# A nanobody against a phage regulatory CII family protein

The target is a phage regulatory CII family protein from Chitinibacteraceae.

Target sequence, possibly a single domain: MTTLAMAMYQLVHQFPGGSEALSAAMGKAGVDCGASTLRNKVNPNQATHKLNVIELDTLMAITGDYGVIHALCANHGFVAAAVDRDAPACDLAVLELVTRVWRANGDVGKAVDDTLADGVVQHCEVQKVRSEVYRMQAALNTLLIRLEGMAQ

Starting nanobody, numbered sequentially along the chain: QVQLQESGGGLVQAGGSLRLSCAASGRTDSISRMGWYRQAPGKERELVATISRDGYPVYADSVRGRFTIARDNAKNTVYLQMNSLNPEDTAVYYCNAAQYEEGPFDSDDYWGQGTQVTVSS

The two are predicted to dock like this:
Amino acid sequence: MTTLAMAMYQLVHQFPGGSEALSAAMGKAGVDCGASTLRNKVNPNQATHKLNVIELDTLMAITGDYGVIHALCANHGFVAAAVDRDAPACDLAVLELVTRVWRANGDVGKAVDDTLADGVVQHCEVQKVRSEVYRMQAALNTLLIRLEGMAQ
Amino acid sequence: QVQLQESGGGLVQAGGSLRLSCAASGRTDSISRMGWYRQAPGKERELVATISRDGYPVYADSVRGRFTIARDNAKNTVYLQMNSLNPEDTAVYYCNAAQYEEGPFDSDDYWGQGTQVTVSS
Repeated sequence: MTTLAMAMYQLVHQFPGGSEALSAAMGKAGVDCGASTLRNKVNPNQATHKLNVIELDTLMAITGDYGVIHALCANHGFVAAAVDRDAPACDLAVLELVTRVWRANGDVGKAVDDTLADGVVQHCEVQKVRSEVYRMQAALNTLLIRLEGMAQ
Repeated sequence: QVQLQESGGGLVQAGGSLRLSCAASGRTDSISRMGWYRQAPGKERELVATISRDGYPVYADSVRGRFTIARDNAKNTVYLQMNSLNPEDTAVYYCNAAQYEEGPFDSDDYWGQGTQVTVSS
């Protein structure tokens, strides 16, 4: 089972209300897909049933599970980093975003320092560094998006 | 690294209303979904409602039409408006937050301590 196939399966089956709740929510969002059909579309052993892009986008919006984005990025040599879309739109918000970048940079530095402290680099320590790097990338992208939103 | 604080539970007469609140603190920038579960004595914990960061609600069948979930992303707070309460709604209500993960297999869920809701007949 591929990482993408697993991500699609988990998108539906790990959701606490399962395929029945998701099917109902998709219908409310304007995307018609019966619960049985949905299960078939994410079944890795089914060759004939596929999620289309609109169904996938709607499922991600409903569930908040973005594993499919990460799997697609990994397949193609990219990295996805989340951005804070709810940042306030004011001058104080820009200052807060800059402060967030500085804090995130400090967190990366601390994670690297901890990783190097004993002279042995472990995979779990590298994973922690990677997580902090992704947080910093998200902070930078959020700042950029805010500034772009201010431009005329 | 996420802490959840529920409030708003209590005793109410059948047909009445309550509004639960749950505020998240800590590393809240990656919370993708918040929701409410409940557990009545002798029963398993069950889903009540969830709401994604994009504002899409999902309801259990037993509460659809009576309960409304809402989310204030700026305050990292989720609300559950419970109307037309009946004694079968009596349970401990737990706040839940799902934190955004870096991969399809990494998942962190956080839970509140719970707040008692009691509906008298």

All structures and binding effects described here are computed, not measured.

## CDR1 and CDR3

Step 1. What does S30G/E102G do to the starting nanobody?

Prediction: The design ranks better and becomes the template, the basis for further mutations. Position 30 in CDR1 has no lasting target contact either way. In CDR3, E102 packs against and hydrogen-bonds to target S131, whereas G102 bonds through its backbone to target H70. Glycine's flexibility may allow this approach, but neither mutation is tested alone.

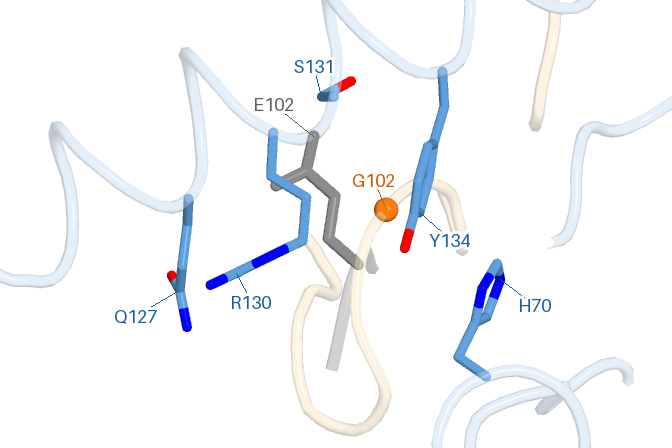
E102G near target H70, S131 and Y134, with the old side chain gray, the new residue orange and target residues blue. In every panel, a dashed line is a polar contact in that particular model; the text goes by what most predictions agree on, which may be fewer bonds.

Step 2. Does lengthening a CDR3 acid with D106E matter?

Prediction: The rank is about the same, and the template keeps D106. Both acids touch and hydrogen-bond to target Q127, but only aspartate forms a salt bridge with target R130. That bridge apparently contributes little.

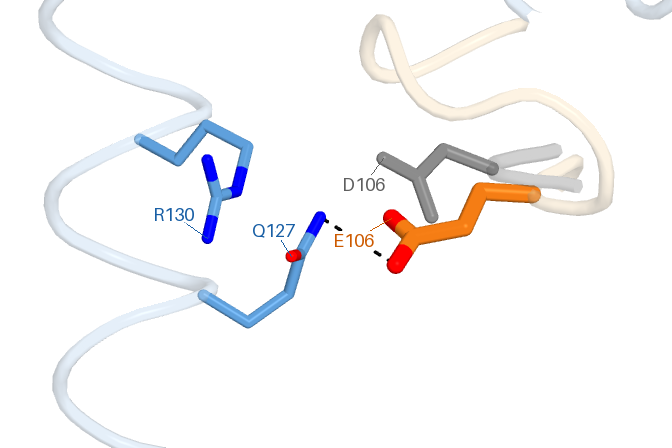
D106E with target Q127 and R130.

Step 3. How does R33N in CDR1 fare?

Prediction: It is predicted to bind worse, so R33 stays. Asparagine preserves the hydrogen bond to the backbone of target T63 but loses the packing against target F15. Binder Y37, Y100 and P104 also lose contact with target P16, D65 and T3, respectively. Arginine's length may help seat the surrounding interface.

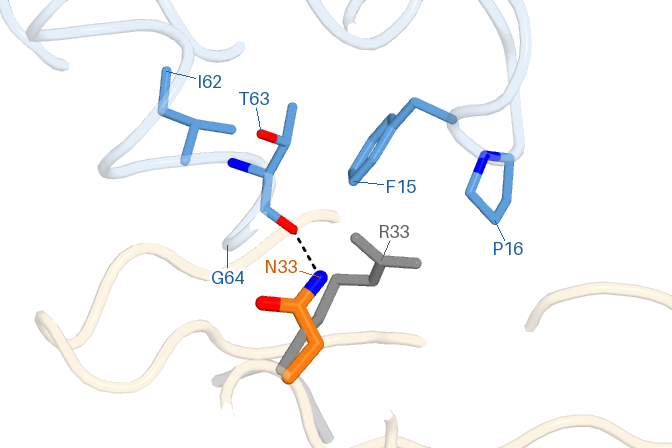
R33N beside target F15, P16 and T63.

## CDR2 and CDR3

Step 4. What follows from V58Q/Y100F, in CDR2 and CDR3?

Prediction: The pair ranks worse and is dropped. Q58 retains valine's contact with target F15 and adds packing and a hydrogen bond at target P16. The ring at binder position 100 moves from target G64 and D65 to D65, Y66 and G67. Elsewhere, binder D29 loses its salt bridge to target R135 and nears the like-charged target D84, while binder Y37 leaves P16. These rearrangements may outweigh the gains, though neither mutation can be singled out.

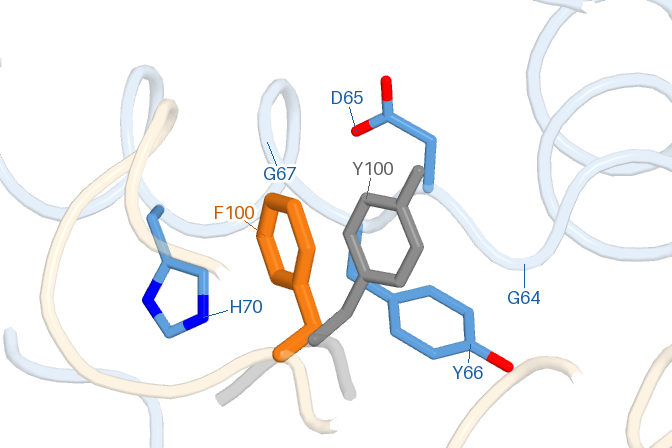
Y100F alongside target G64, D65, Y66 and G67.

Step 5. What happens when D54R reverses a charge in CDR2?

Prediction: The predicted effect is positive, and R54 joins the template. D54 forms a salt bridge with target R85. Arginine instead rests against target A61, with its positive charge near R85, and binder R64 comes close to the similarly charged target K28. The new packing may help, but these contacts do not readily explain the gain.

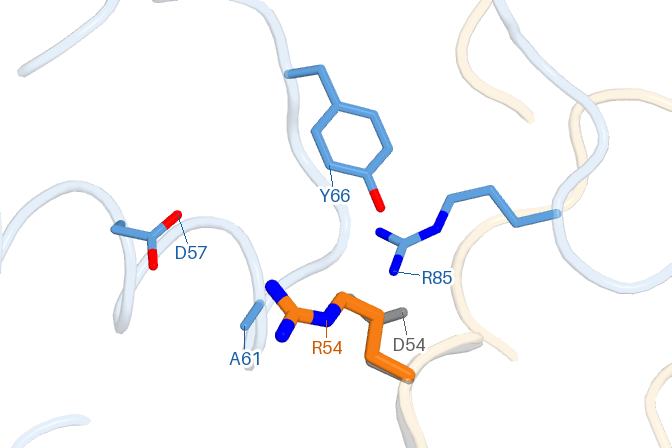
D54R among target D57, A61, Y66 and R85.

Step 6. How does the template respond to E101G in CDR3?

Prediction: It is predicted to bind better, and G101 is carried forward. Glutamate's hydrogen bond to target S131 and salt bridge to target R135 give way to a backbone hydrogen bond with target H70. A flexible loop lying against H70 plausibly suits this surface more than a long acidic side chain does.

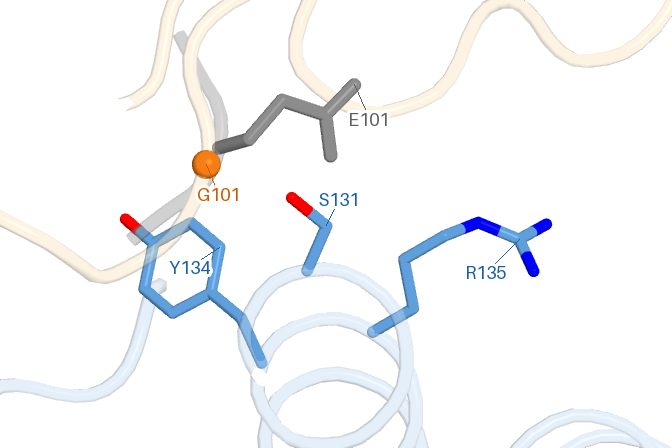
E101G near target S131, Y134 and R135.

## CDR2 at target A61 and I62

Step 7. What is the effect of Y56R?

Prediction: The design ranks far worse, so Y56 remains. Tyrosine lies against target A29, A61 and I62, while arginine only grazes the two alanines. Binder R54 also loses its packing against A61. This nonpolar patch probably favors a broad ring over a flexible, charged chain.

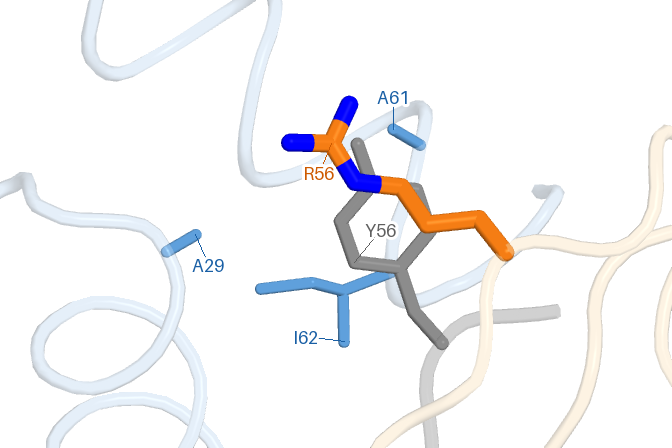
Y56R facing target A29, A61 and I62.

Step 8. What does S52G change?

Prediction: Its predicted effect is negative, and serine is retained. S52 hydrogen-bonds to the backbone of target A61 and contacts target I62, but glycine hardly reaches either. Binder R33 also shifts its packing from target F15 to T63. The small hydroxyl side chain seems to anchor CDR2.

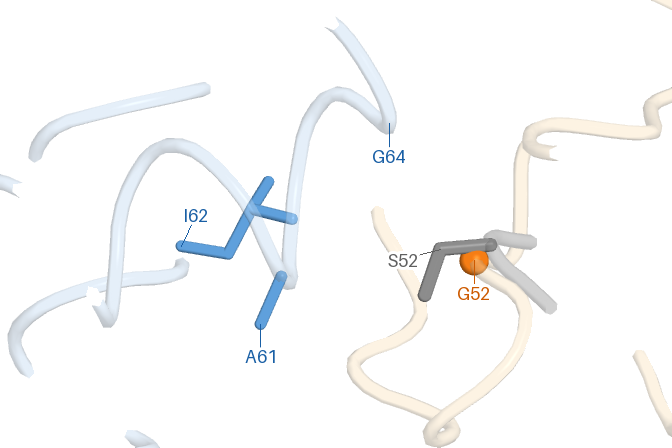
S52G beside target A61, I62 and G64.

## The loops around target A61 to A71

Step 9. Where does R33T/P104L, in CDR1 and CDR3, rank?

Prediction: It ranks far worse, and neither mutation is kept. T33 still bonds to the backbone of target T63 but lacks arginine's contact with target F15. L104 meets the same target residues as proline (T3, G67, H70 and A71), although binder F105 loses T3. Proline's rigidity may matter, but its share cannot be separated from that of R33.

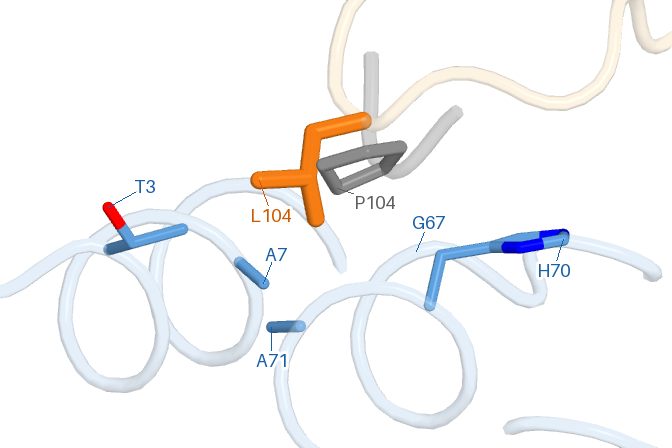
P104L among target T3, G67, H70 and A71.

Step 10. What if R54F places a ring in CDR2?

Prediction: Binding is predicted to be worse, so R54 stays. Both side chains contact target A61, and phenylalanine removes the like-charge pairing with target R85. The contacts leave the loss unexplained, and suggest that A61 packing is not the whole reason for arginine's advantage.

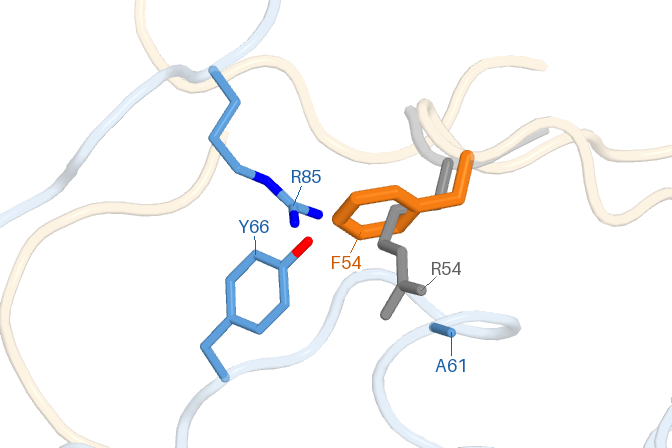
R54F with target A61, Y66 and R85.

Step 11. How does R33K/G101Y, in CDR1 and CDR3, compare with the template?

Prediction: The predicted effect is negative, and the pair is set aside. Lysine keeps arginine's charge but only brushes target F15, P16 and T63. Y101 trades the backbone bond to target H70 for packing against target S131, and binder V58 loses target A21. Either mutation could be responsible.

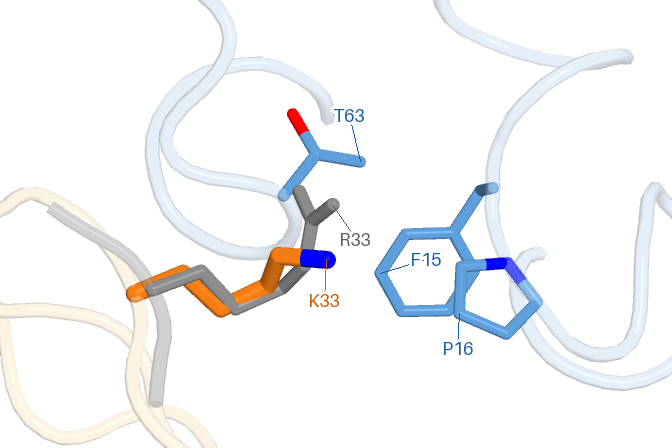
R33K near target F15, P16 and T63.

## CDR2 at target F15 and A21

Step 12. What comes of V58R?

Prediction: The nanobody is predicted to bind far worse, and V58 is retained. Valine sits against target F15 and A21, whereas the arginine variant cannot be placed reliably on the target. A long, charged chain probably fits this nonpolar spot poorly, though there are no dependable new contacts to confirm it.

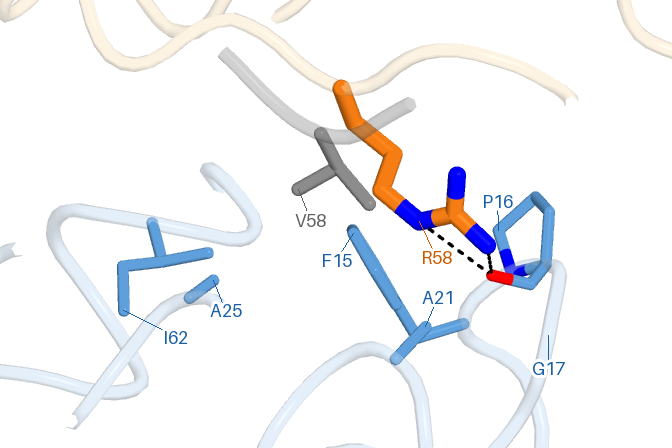
V58R with target F15, P16, A21 and A25.

Step 13. What about V58A at the same position?

Prediction: The predicted effect is roughly neutral, leaving the template unchanged. Alanine keeps target F15 but no longer reaches target A21. Binder L47 gains contact with target G17, while binder R33 loses F15. A smaller nonpolar residue seems sufficient, and losing R33's contact with F15 is evidently not always costly.

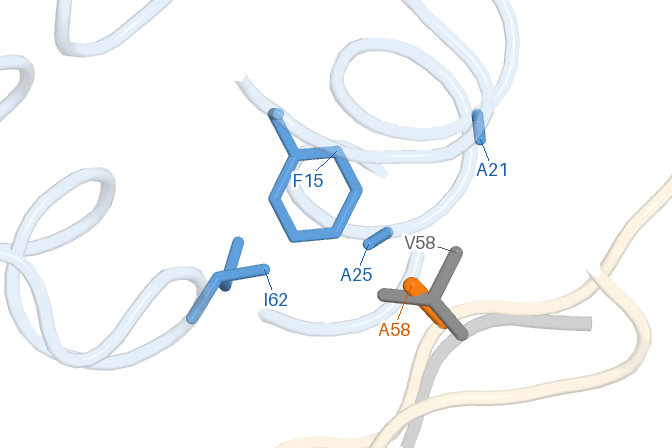
V58A with target F15, A21, A25 and I62.

## CDR1 and the other loops

Step 14. Does R27K in CDR1 alter the ranking?

Prediction: It ranks about the same, and R27 stays. Lysine preserves the salt bridges to target D107 and E132. Arginine's packing and like-charge proximity with target R135 disappear, as does binder D29's salt bridge to R135. Either positive side chain appears adequate here.

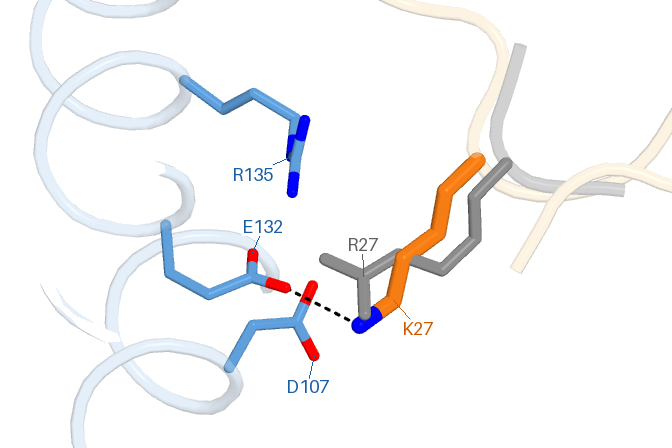
R27K near target D107, E132 and R135.

Step 15. What results from R33N/R54Y, in CDR1 and CDR2?

Prediction: The predicted effect is strongly negative, and both mutations are discarded. N33 bonds to the backbones of target I62 and T63 but loses target F15, while Y54 keeps the contact with target A61. The nanobody shifts: its S32 leaves target G64, its Y37 leaves target P16, and its P104 reaches target Y134. R33N is unfavorable alone in step 3, as is a ring at position 54 in step 10, so both may contribute.

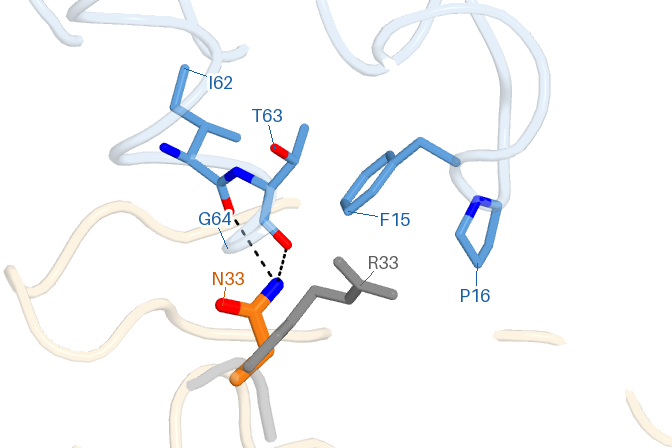
R33N beside target F15, I62, T63 and G64.

Step 16. How does Y100N/P104T in CDR3 fare?

Prediction: It ranks far worse and is not adopted. N100 loses tyrosine's packing against target D65. T104 only skims target G67 and H70, where proline fits against both as well as T3 and A71. Binder G102 loses its backbone bond to H70, and binder D106 its salt bridge to target R130. Together, the polar replacements seem to loosen the loop.

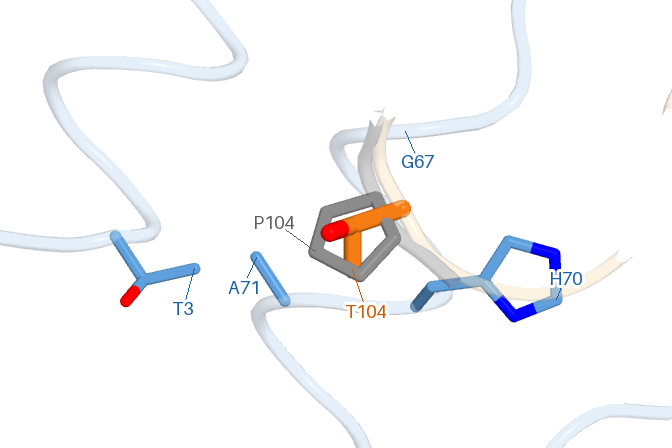
P104T among target T3, G67, H70 and A71.

## The whole interface

The best design carries S30G/D54R/E101G/E102G. It ranks far better than the starting nanobody, and its interface is predicted with confidence.

Final sequence: QVQLQESGGGLVQAGGSLRLSCAASGRTDGISRMGWYRQAPGKERELVATISRRGYPVYADSVRGRFTIARDNAKNTVYLQMNSLNPEDTAVYYCNAAQYGGGPFDSDDYWGQGTQVTVSS

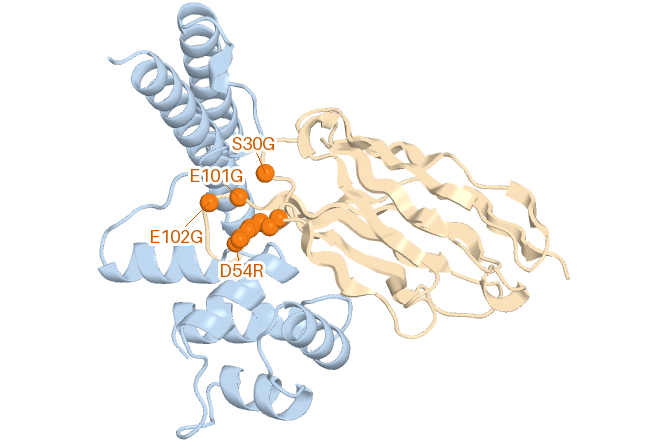
The final complex, with the target pale blue, the binder pale orange and the side chains that differ from the start as orange spheres.

In the binder's CDR2, the predictions favor aromatic Y56 against target A29, A61 and I62, a small hydrogen-bonding S52, and valine or alanine at position 58 beside target F15. They prefer arginine to aspartate or phenylalanine at position 54, for unclear reasons.

In CDR3, they favor glycine at 101, whose backbone bonds to target H70 alongside that of G102. Support for G102, Y100 and P104 comes only from paired mutations. Either acid serves at 106. In CDR1, they favor arginine at 33, by target F15 and T63, and accept arginine or lysine at 27, opposite target D107 and E132.

The predictions argue against arginine at binder positions 56 or 58, removing the side chain at 52, and shortening R33. They also give no reason to preserve every salt bridge, since the favorable mutations at 54 and 101 each give one up.